Researcher: The target is an ANTAR domain-containing protein: MISVIVAFPKLEEARSIKNLLVRNGIDVIAACTTGAQVMNLTDDLDYGIVVSGYKFVDMMYSELLECIPETFNMLLVASQRYYSECSTSDIVCLSMPIKAADLVDTVNLMYDKLYYQMKRAKSKPAIRTEEEKQVITHAKLMLMQQKGMTEEEAHKYLQKKSMDNGTNLVETAHMILDVF

The starting antibody Fv, with heavy (HC) and light (LC) chains each numbered sequentially, is: VH: EVQLVESGGGLVQPGGSLRLSCAASGFTLSDFEMNWVRQAPGKGLEWVGEIRSKASGGTTHYAESVKGRFTISRDDSKNSLYLQMNSLKTEDTAVYYCARGDDFVLTEDGPIEYGGPWGQGTTVTVSS VL: DIVMTQTPLSLSVTPGQPASISCKSSQSLVKNGTVPFLNWVLQKPGQSPQRLIYEASNRDSGVPDRFSGSGSGTDFTLKISRVEAEDVGVYYCMQDLKGTTFGQGTKLEIK

Computed backbone of the complex, before any changes:
Amino acid sequence: MISVIVAFPKLEEARSIKNLLVRNGIDVIAACTTGAQVMNLTDDLDYGIVVSGYKFVDMMYSELLECIPETFNMLLVASQRYYSECSTSDIVCLSMPIKAADLVDTVNLMYDKLYYQMKRAKSKPAIRTEEEKQVITHAKLMLMQQKGMTEEEAHKYLQKKSMDNGTNLVETAHMILDVF
Amino acid sequence: EVQLVESGGGLVQPGGSLRLSCAASGFTLSDFEMNWVRQAPGKGLEWVGEIRSKASGGTTHYAESVKGRFTISRDDSKNSLYLQMNSLKTEDTAVYYCARGDDFVLTEDGPIEYGGPWGQGTTVTVSS
Amino acid sequence: DIVMTQTPLSLSVTPGQPASISCKSSQSLVKNGTVPFLNWVLQKPGQSPQRLIYEASNRDSGVPDRFSGSGSGTDFTLKISRVEAEDVGVYYCMQDLKGTTFGQGTKLEIK
Repeated sequence: MISVIVAFPKLEEARSIKNLLVRNGIDVIAACTTGAQVMNLTDDLDYGIVVSGYKFVDMMYSELLECIPETFNMLLVASQRYYSECSTSDIVCLSMPIKAADLVDTVNLMYDKLYYQMKRAKSKPAIRTEEEKQVITHAKLMLMQQKGMTEEEAHKYLQKKSMDNGTNLVETAHMILDVF
Repeated sequence: EVQLVESGGGLVQPGGSLRLSCAASGFTLSDFEMNWVRQAPGKGLEWVGEIRSKASGGTTHYAESVKGRFTISRDDSKNSLYLQMNSLKTEDTAVYYCARGDDFVLTEDGPIEYGGPWGQGTTVTVSS
Repeated sequence: DIVMTQTPLSLSVTPGQPASISCKSSQSLVKNGTVPFLNWVLQKPGQSPQRLIYEASNRDSGVPDRFSGSGSGTDFTLKISRVEAEDVGVYYCMQDLKGTTFGQGTKLEIK
């Protein structure tokens, strides 16, 4: 499930933007005015989009992005002078002034992209090809042979590297094999 | 100037068909929700249906009284909105207006909204 | 469908006197803490309709400050503090939360 949250420091602003999105068929679950409010909501949510202003009383947008789940993408709405800060793959930026159509289109494009990513992530763990299984097995065997690990230790090492690098197990296995 | 001009109204027999046009100038029609609203002689305003902006998927929605008989479409190349009316009934007799949804701009000083224009209307008479 | 009910359906007002129009919706026009999806529209004699009020209480550009809107949930009111001759016409409330529906209209006339 993909949740949309609007976060702007002025409540009237956040509510008006929420109204715009709702009128255009985008279900917005909350209008927040602080980073803490967003963090509290996202703790219990799966995938989502935060439509965010630049600065709140309690934090900056960049601090908020670090505190919400990695399954949440941010749309930053800010003055053009701050546009150069938008270099990460997890942040889409719109510089003010912004027309309704541009805001709605951007949120819908982000929603569609995130929906596709969510479906792929939830379907992957059930099925791996024989080639993928062999790459994972080969990486574990190399860790067992070269580093003196047990199979269980090698498996946990591979999982930890996968998490640390933000790569799936197959990609992580390739990275490990490339070192050897 | 932002303008909407309806055309295509006229006299038609019950069971007949008619296509209304709404020409937009001064703005890009596909950026907005567009509505058809009608007013029977001596009666109030009745919403007929909408087409959402291209950004919102361009989906159409209709009042129950016209669902299945009327179709809203647009042609971006002509910047025009259409209402195809089939299986017309005498109770479809009305002045038909096209209306643009609100203009919304988010600025550094907050959001600004402007009400959308309405056309002057085109008259449809369904009579034997 | 959301039904919009206006009262009164007709008003006759002496110039300079106040007028008040009530609008009730069959369902709440506030969703998840939004501002209300309620508009007021005026159709002057021989003219196309035009919006006066959006979000229940915000005046459109160029609308005189003698017009004010209020209300939340299902109950809304349009007030004109001092009616002028140019205010004659038919006033409609309109919801835009789920599709669009209009009230029956309130005809305002000058005595």

Modeller: All structures and effects on binding here come from computation, not from measurement.

Researcher: The first round puts aspartate in place of both HC Ser56 and LC Thr34. What happens?

Modeller: It ranks far lower than the start, which remains the running best. Originally, HC Ser56 hydrogen-bonds to target Asn24, and LC Thr34 rests against target Lys18 and Asn19. The variant cannot be placed reliably, so its contacts are unknown, and neither substitution can be blamed alone.

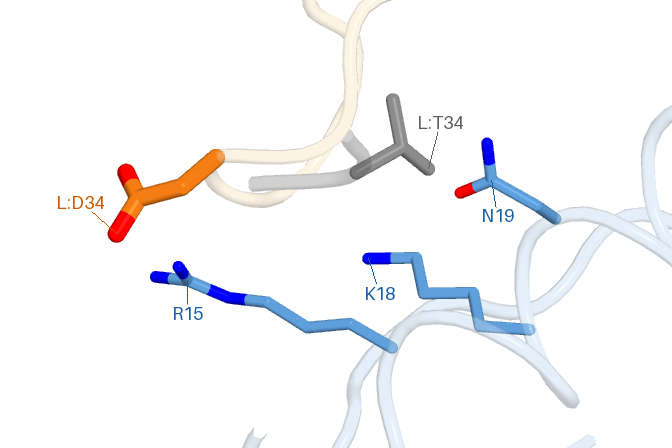
Aspartate in place of LC Thr34, overlaid on the earlier pose near target Arg15, Lys18 and Asn19, with the old side chain gray, the new orange and target residues blue. These views use one predicted model apiece and draw its polar contacts as dashes; only those that persist from model to model count as bonds in the text.

Researcher: What about leucine in place of HC Phe104, with aspartate in place of LC Gly33?

Modeller: That is a poorer predicted binder than the start. HC Phe104 lies against target Leu20 and Ala100, while the LC Gly33 backbone hydrogen-bonds to target Arg15. Losing the ring or glycine's flexibility might hurt, but the new pose is too uncertain to tell.

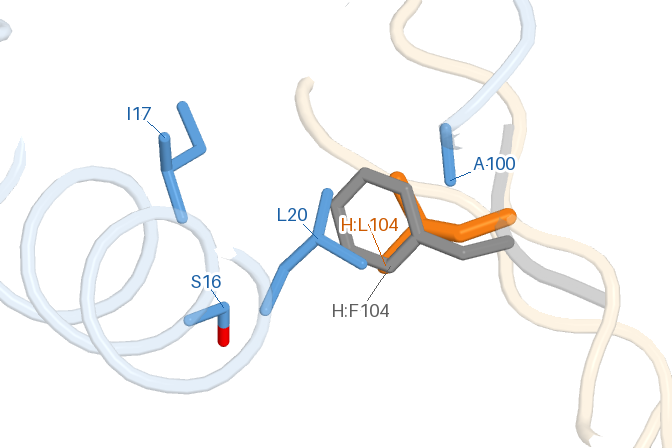
Leucine in place of HC Phe104, with target Ile17, Leu20 and Ala100.

Researcher: And threonine in place of HC Val105?

Modeller: It ranks higher and becomes the running best. Valine only grazes target Pro97 and Ile98. Threonine is similar in shape but carries a hydroxyl, and its hydrogen bond to target Lys99 probably explains the gain. HC Glu108 also picks up a salt bridge with target Arg81.

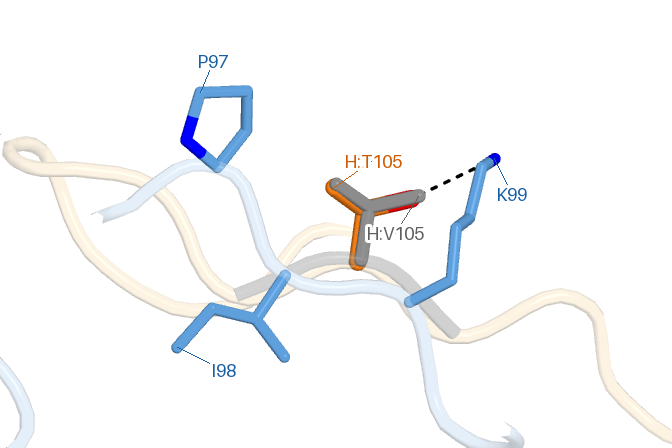
Threonine in place of HC Val105, beside target Pro97, Ile98 and Lys99.

Researcher: How does asparagine in place of HC Glu33 fare, with glutamate in place of HC Tyr114?

Modeller: The pair gives a better predicted binder, and both carry forward. HC position 33 trades a salt bridge with target Arg23 for a hydrogen bond to target Asn24. HC position 114 has no stable contact before or after. Elsewhere, LC Asn32 and LC Glu55 gain hydrogen bonds to target Asp27 and Asn19, respectively. This wider polar network may help, though neither substitution is tested alone.

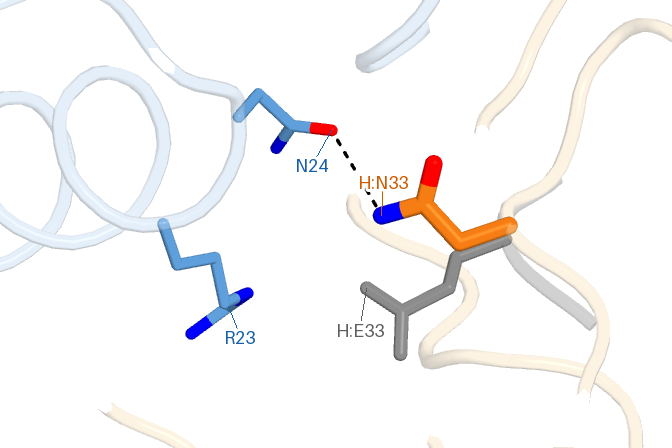
Asparagine in place of HC Glu33, near target Arg23 and Asn24.

Researcher: Next come glycine in place of HC Asp102 and phenylalanine in place of HC Leu106.

Modeller: This ranks higher, so both join the running best. Glycine gives up a salt bridge with target Arg23. Phenylalanine keeps leucine's contact with target Ile17 and its backbone hydrogen bond to target Ile98, and also reaches target Phe8, Glu13, Val77 and Met96. A ring plausibly suits this mostly hydrophobic patch, but this round cannot assign the credit.

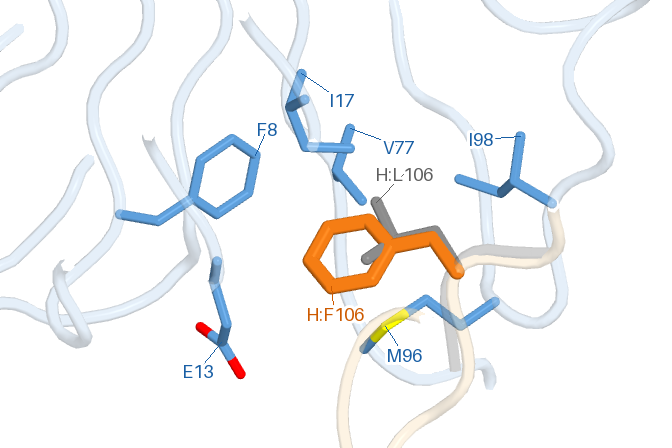
Phenylalanine in place of HC Leu106, among target Phe8, Glu13, Ile17, Val77, Met96 and Ile98.

Researcher: What follows from leucine in place of HC Asp103 and serine in place of HC Glu108?

Modeller: A far poorer predicted binder. Leucine cannot keep aspartate's salt bridge with target Lys99, and HC Thr105 loses its bond to that lysine too. Glutamate hydrogen-bonds to target Ser79 and leans on target Met96, whereas the short serine only brushes the methionine. Either site could account for the drop.

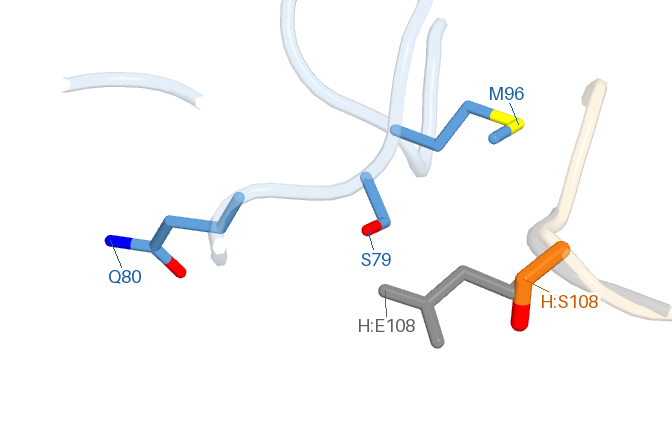
Serine in place of HC Glu108, near target Ser79, Gln80 and Met96.

Researcher: And aspartate in place of HC Glu108, with asparagine in place of HC Glu113?

Modeller: It ranks far lower than the running best. Aspartate still bonds to target Ser79 but, one carbon shorter, no longer touches target Met96. HC position 113 has no persistent contact in either model. Reach may matter, but the contacts don't fully explain so large a fall.

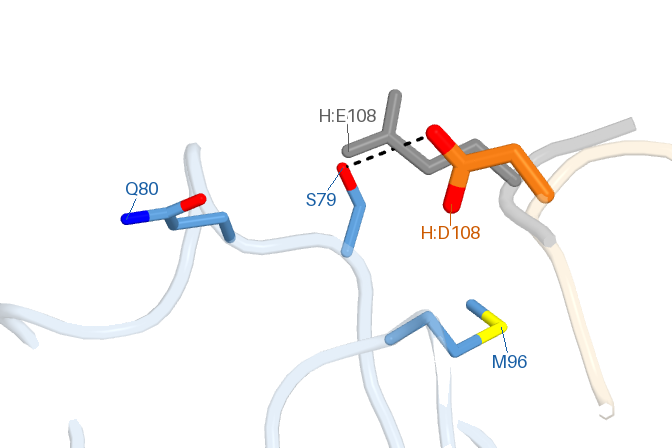
Aspartate in place of HC Glu108, near target Ser79, Gln80 and Met96.

Researcher: What does leucine in place of HC Phe106 do by itself?

Modeller: The ranking is about the same, and phenylalanine stays. Leucine loses target Phe8 and Glu13 but retains target Ile17, Val77 and Met96, plus the backbone bond to target Ile98. The ring's extra contacts seem dispensable, which suggests that HC Gly102 contributes to the earlier gain.

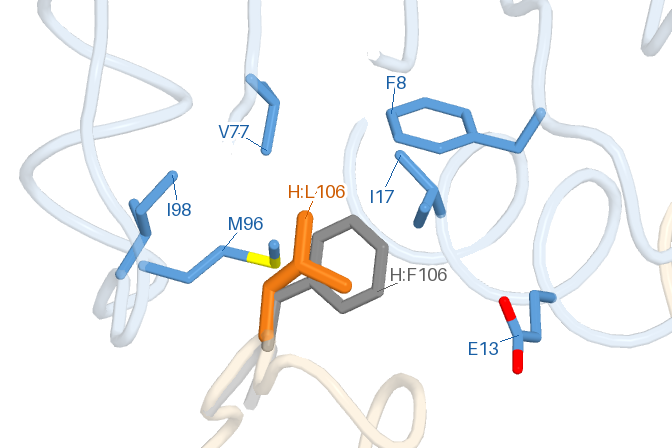
Leucine in place of HC Phe106, among target Phe8, Glu13, Ile17, Val77, Met96 and Ile98.

Researcher: How about aspartate in place of LC Val35?

Modeller: It is a better predicted binder and the new running best. Valine sits against target Arg15 and Asn19, with a backbone hydrogen bond to the latter. Aspartate keeps that bond, and adds a side-chain hydrogen bond to the asparagine and a salt bridge with the arginine. A polar group appears to suit these neighbours better.

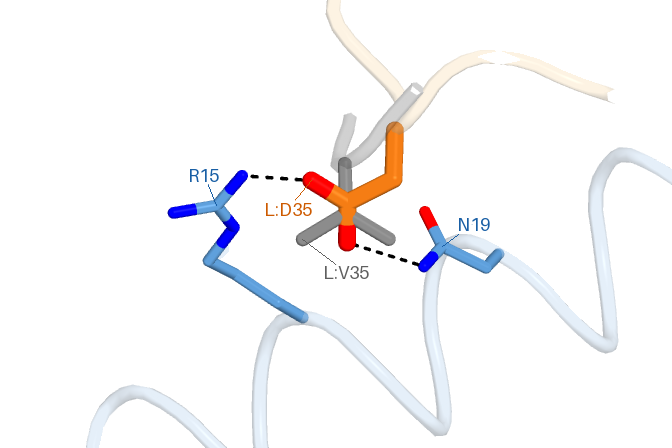
Aspartate in place of LC Val35, beside target Arg15 and Asn19.

Researcher: Then leucine in place of HC Phe106, with threonine in place of LC Asp35?

Modeller: It ranks roughly level, leaving the running best unchanged. Leucine again covers less of its patch. Threonine lacks the salt bridge, but contacts target Arg15 and Ser16 and preserves the hydrogen bonding to target Asn19. That bonding may matter more than the charge.

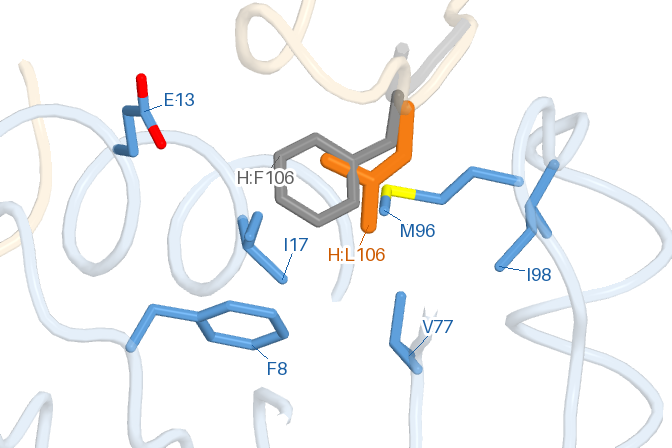
Leucine in place of HC Phe106, with target Phe8, Ile17, Val77 and Met96.

Researcher: What happens with tryptophan in place of HC Asp103?

Modeller: The design ranks far lower. Tryptophan lies against target Lys99 but cannot replace the salt bridge, and the hydrogen bond from HC Thr105 to that lysine also disappears. As a lone substitution, it suggests that this site favors a small acidic partner over a bulky ring.

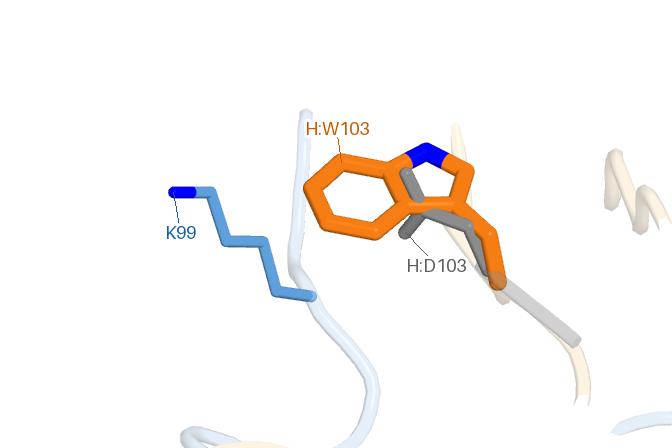
Tryptophan in place of HC Asp103, beside target Lys99.

Researcher: And asparagine in place of HC Ala55, with tyrosine in place of HC Glu108?

Modeller: Together they make a poorer predicted binder. Alanine nestles against target Ala101, Val104 and Asp105; asparagine bonds to the backbone of target Ala101 but loses the valine contact. Tyrosine gives up glutamate's bond to target Ser79 and scarcely meets target Met96. Looser packing at either site could be responsible.

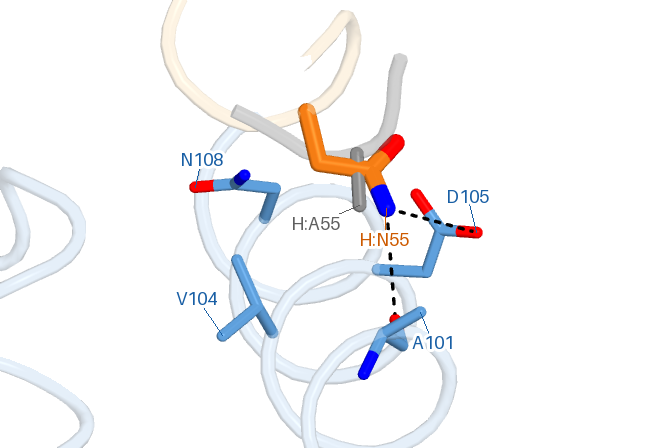
Asparagine in place of HC Ala55, near target Ala101, Val104, Asp105 and Asn108.

Researcher: What about leucine in place of HC Phe106, with proline in place of LC Asp35?

Modeller: That ranks far lower. Leucine holds on to target Ile17, Met96 and Ile98, though here it also loses target Val77. Proline touches target Arg15 and Asn19 but, lacking a backbone NH and a polar side chain, forms neither the salt bridge nor the hydrogen bonds. Since the leucine alone is tolerated, proline is the likely cause.

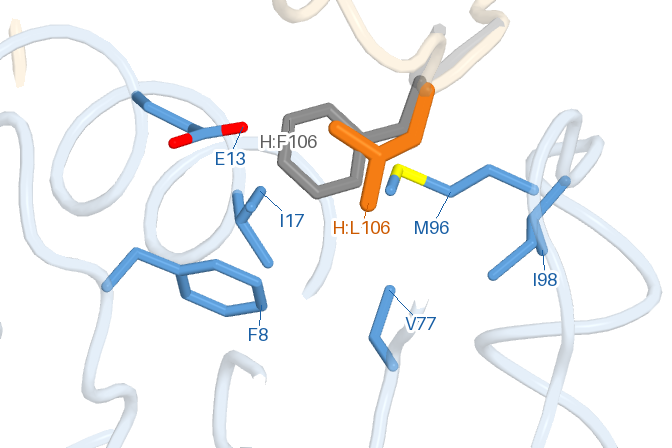
Leucine in place of HC Phe106, with target Ile17, Val77, Met96 and Ile98.

Researcher: How does alanine in place of HC Glu113 fare?

Modeller: It is a poorer predicted binder. In the current running best, this glutamate forms a salt bridge with target Arg23, while alanine makes no lasting contact. HC Phe104 also comes away from target Ile17, Leu20 and Ala100, with HC Phe106 partly taking over. Both the lost charge and the repacking may contribute.

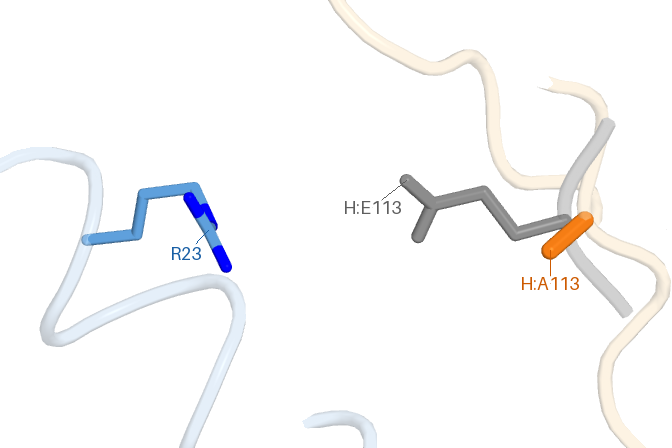
Alanine in place of HC Glu113, near target Arg23.

Researcher: Which design is best overall?

Modeller: The one from round nine, which ranks far higher than the start. It carries HC Asn33, Gly102, Thr105, Phe106 and Glu114, together with LC Asp35, and its interface is predicted with confidence.

Its sequence is: VH: EVQLVESGGGLVQPGGSLRLSCAASGFTLSDFNMNWVRQAPGKGLEWVGEIRSKASGGTTHYAESVKGRFTISRDDSKNSLYLQMNSLKTEDTAVYYCARGGDFTFTEDGPIEEGGPWGQGTTVTVSS VL: DIVMTQTPLSLSVTPGQPASISCKSSQSLVKNGTDPFLNWVLQKPGQSPQRLIYEASNRDSGVPDRFSGSGSGTDFTLKISRVEAEDVGVYYCMQDLKGTTFGQGTKLEIK

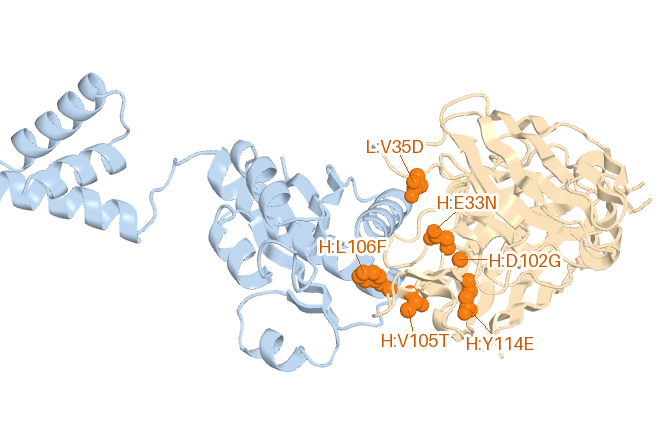
The whole final complex, with the target pale blue, the binder pale orange and side chains that differ from the start as orange spheres.

Researcher: So what does this target want from a binder?

Modeller: The predictions favor matched polar partners around a hydrophobic centre. That centre is HC Phe104, against target Ile17, Leu20 and Ala100, and either phenylalanine or leucine at HC position 106, with its backbone bonded to target Ile98.

Around it, they favor HC Asp103 and HC Thr105 for target Lys99, HC Glu113 for target Arg23, and aspartate or threonine at LC position 35 to hydrogen-bond with target Asn19. Not every salt bridge to target Arg23 seems necessary, since higher-ranking designs give up HC Glu33 and HC Asp102.

The support for keeping HC Phe104, the long HC Glu108, the small HC Ala55 and HC Ser56, and LC Gly33 and LC Thr34 is less direct, because they change only in pairs. The predictions argue most clearly against a bulky hydrophobic residue at HC position 103, removing the acid at HC position 113, and proline at LC position 35.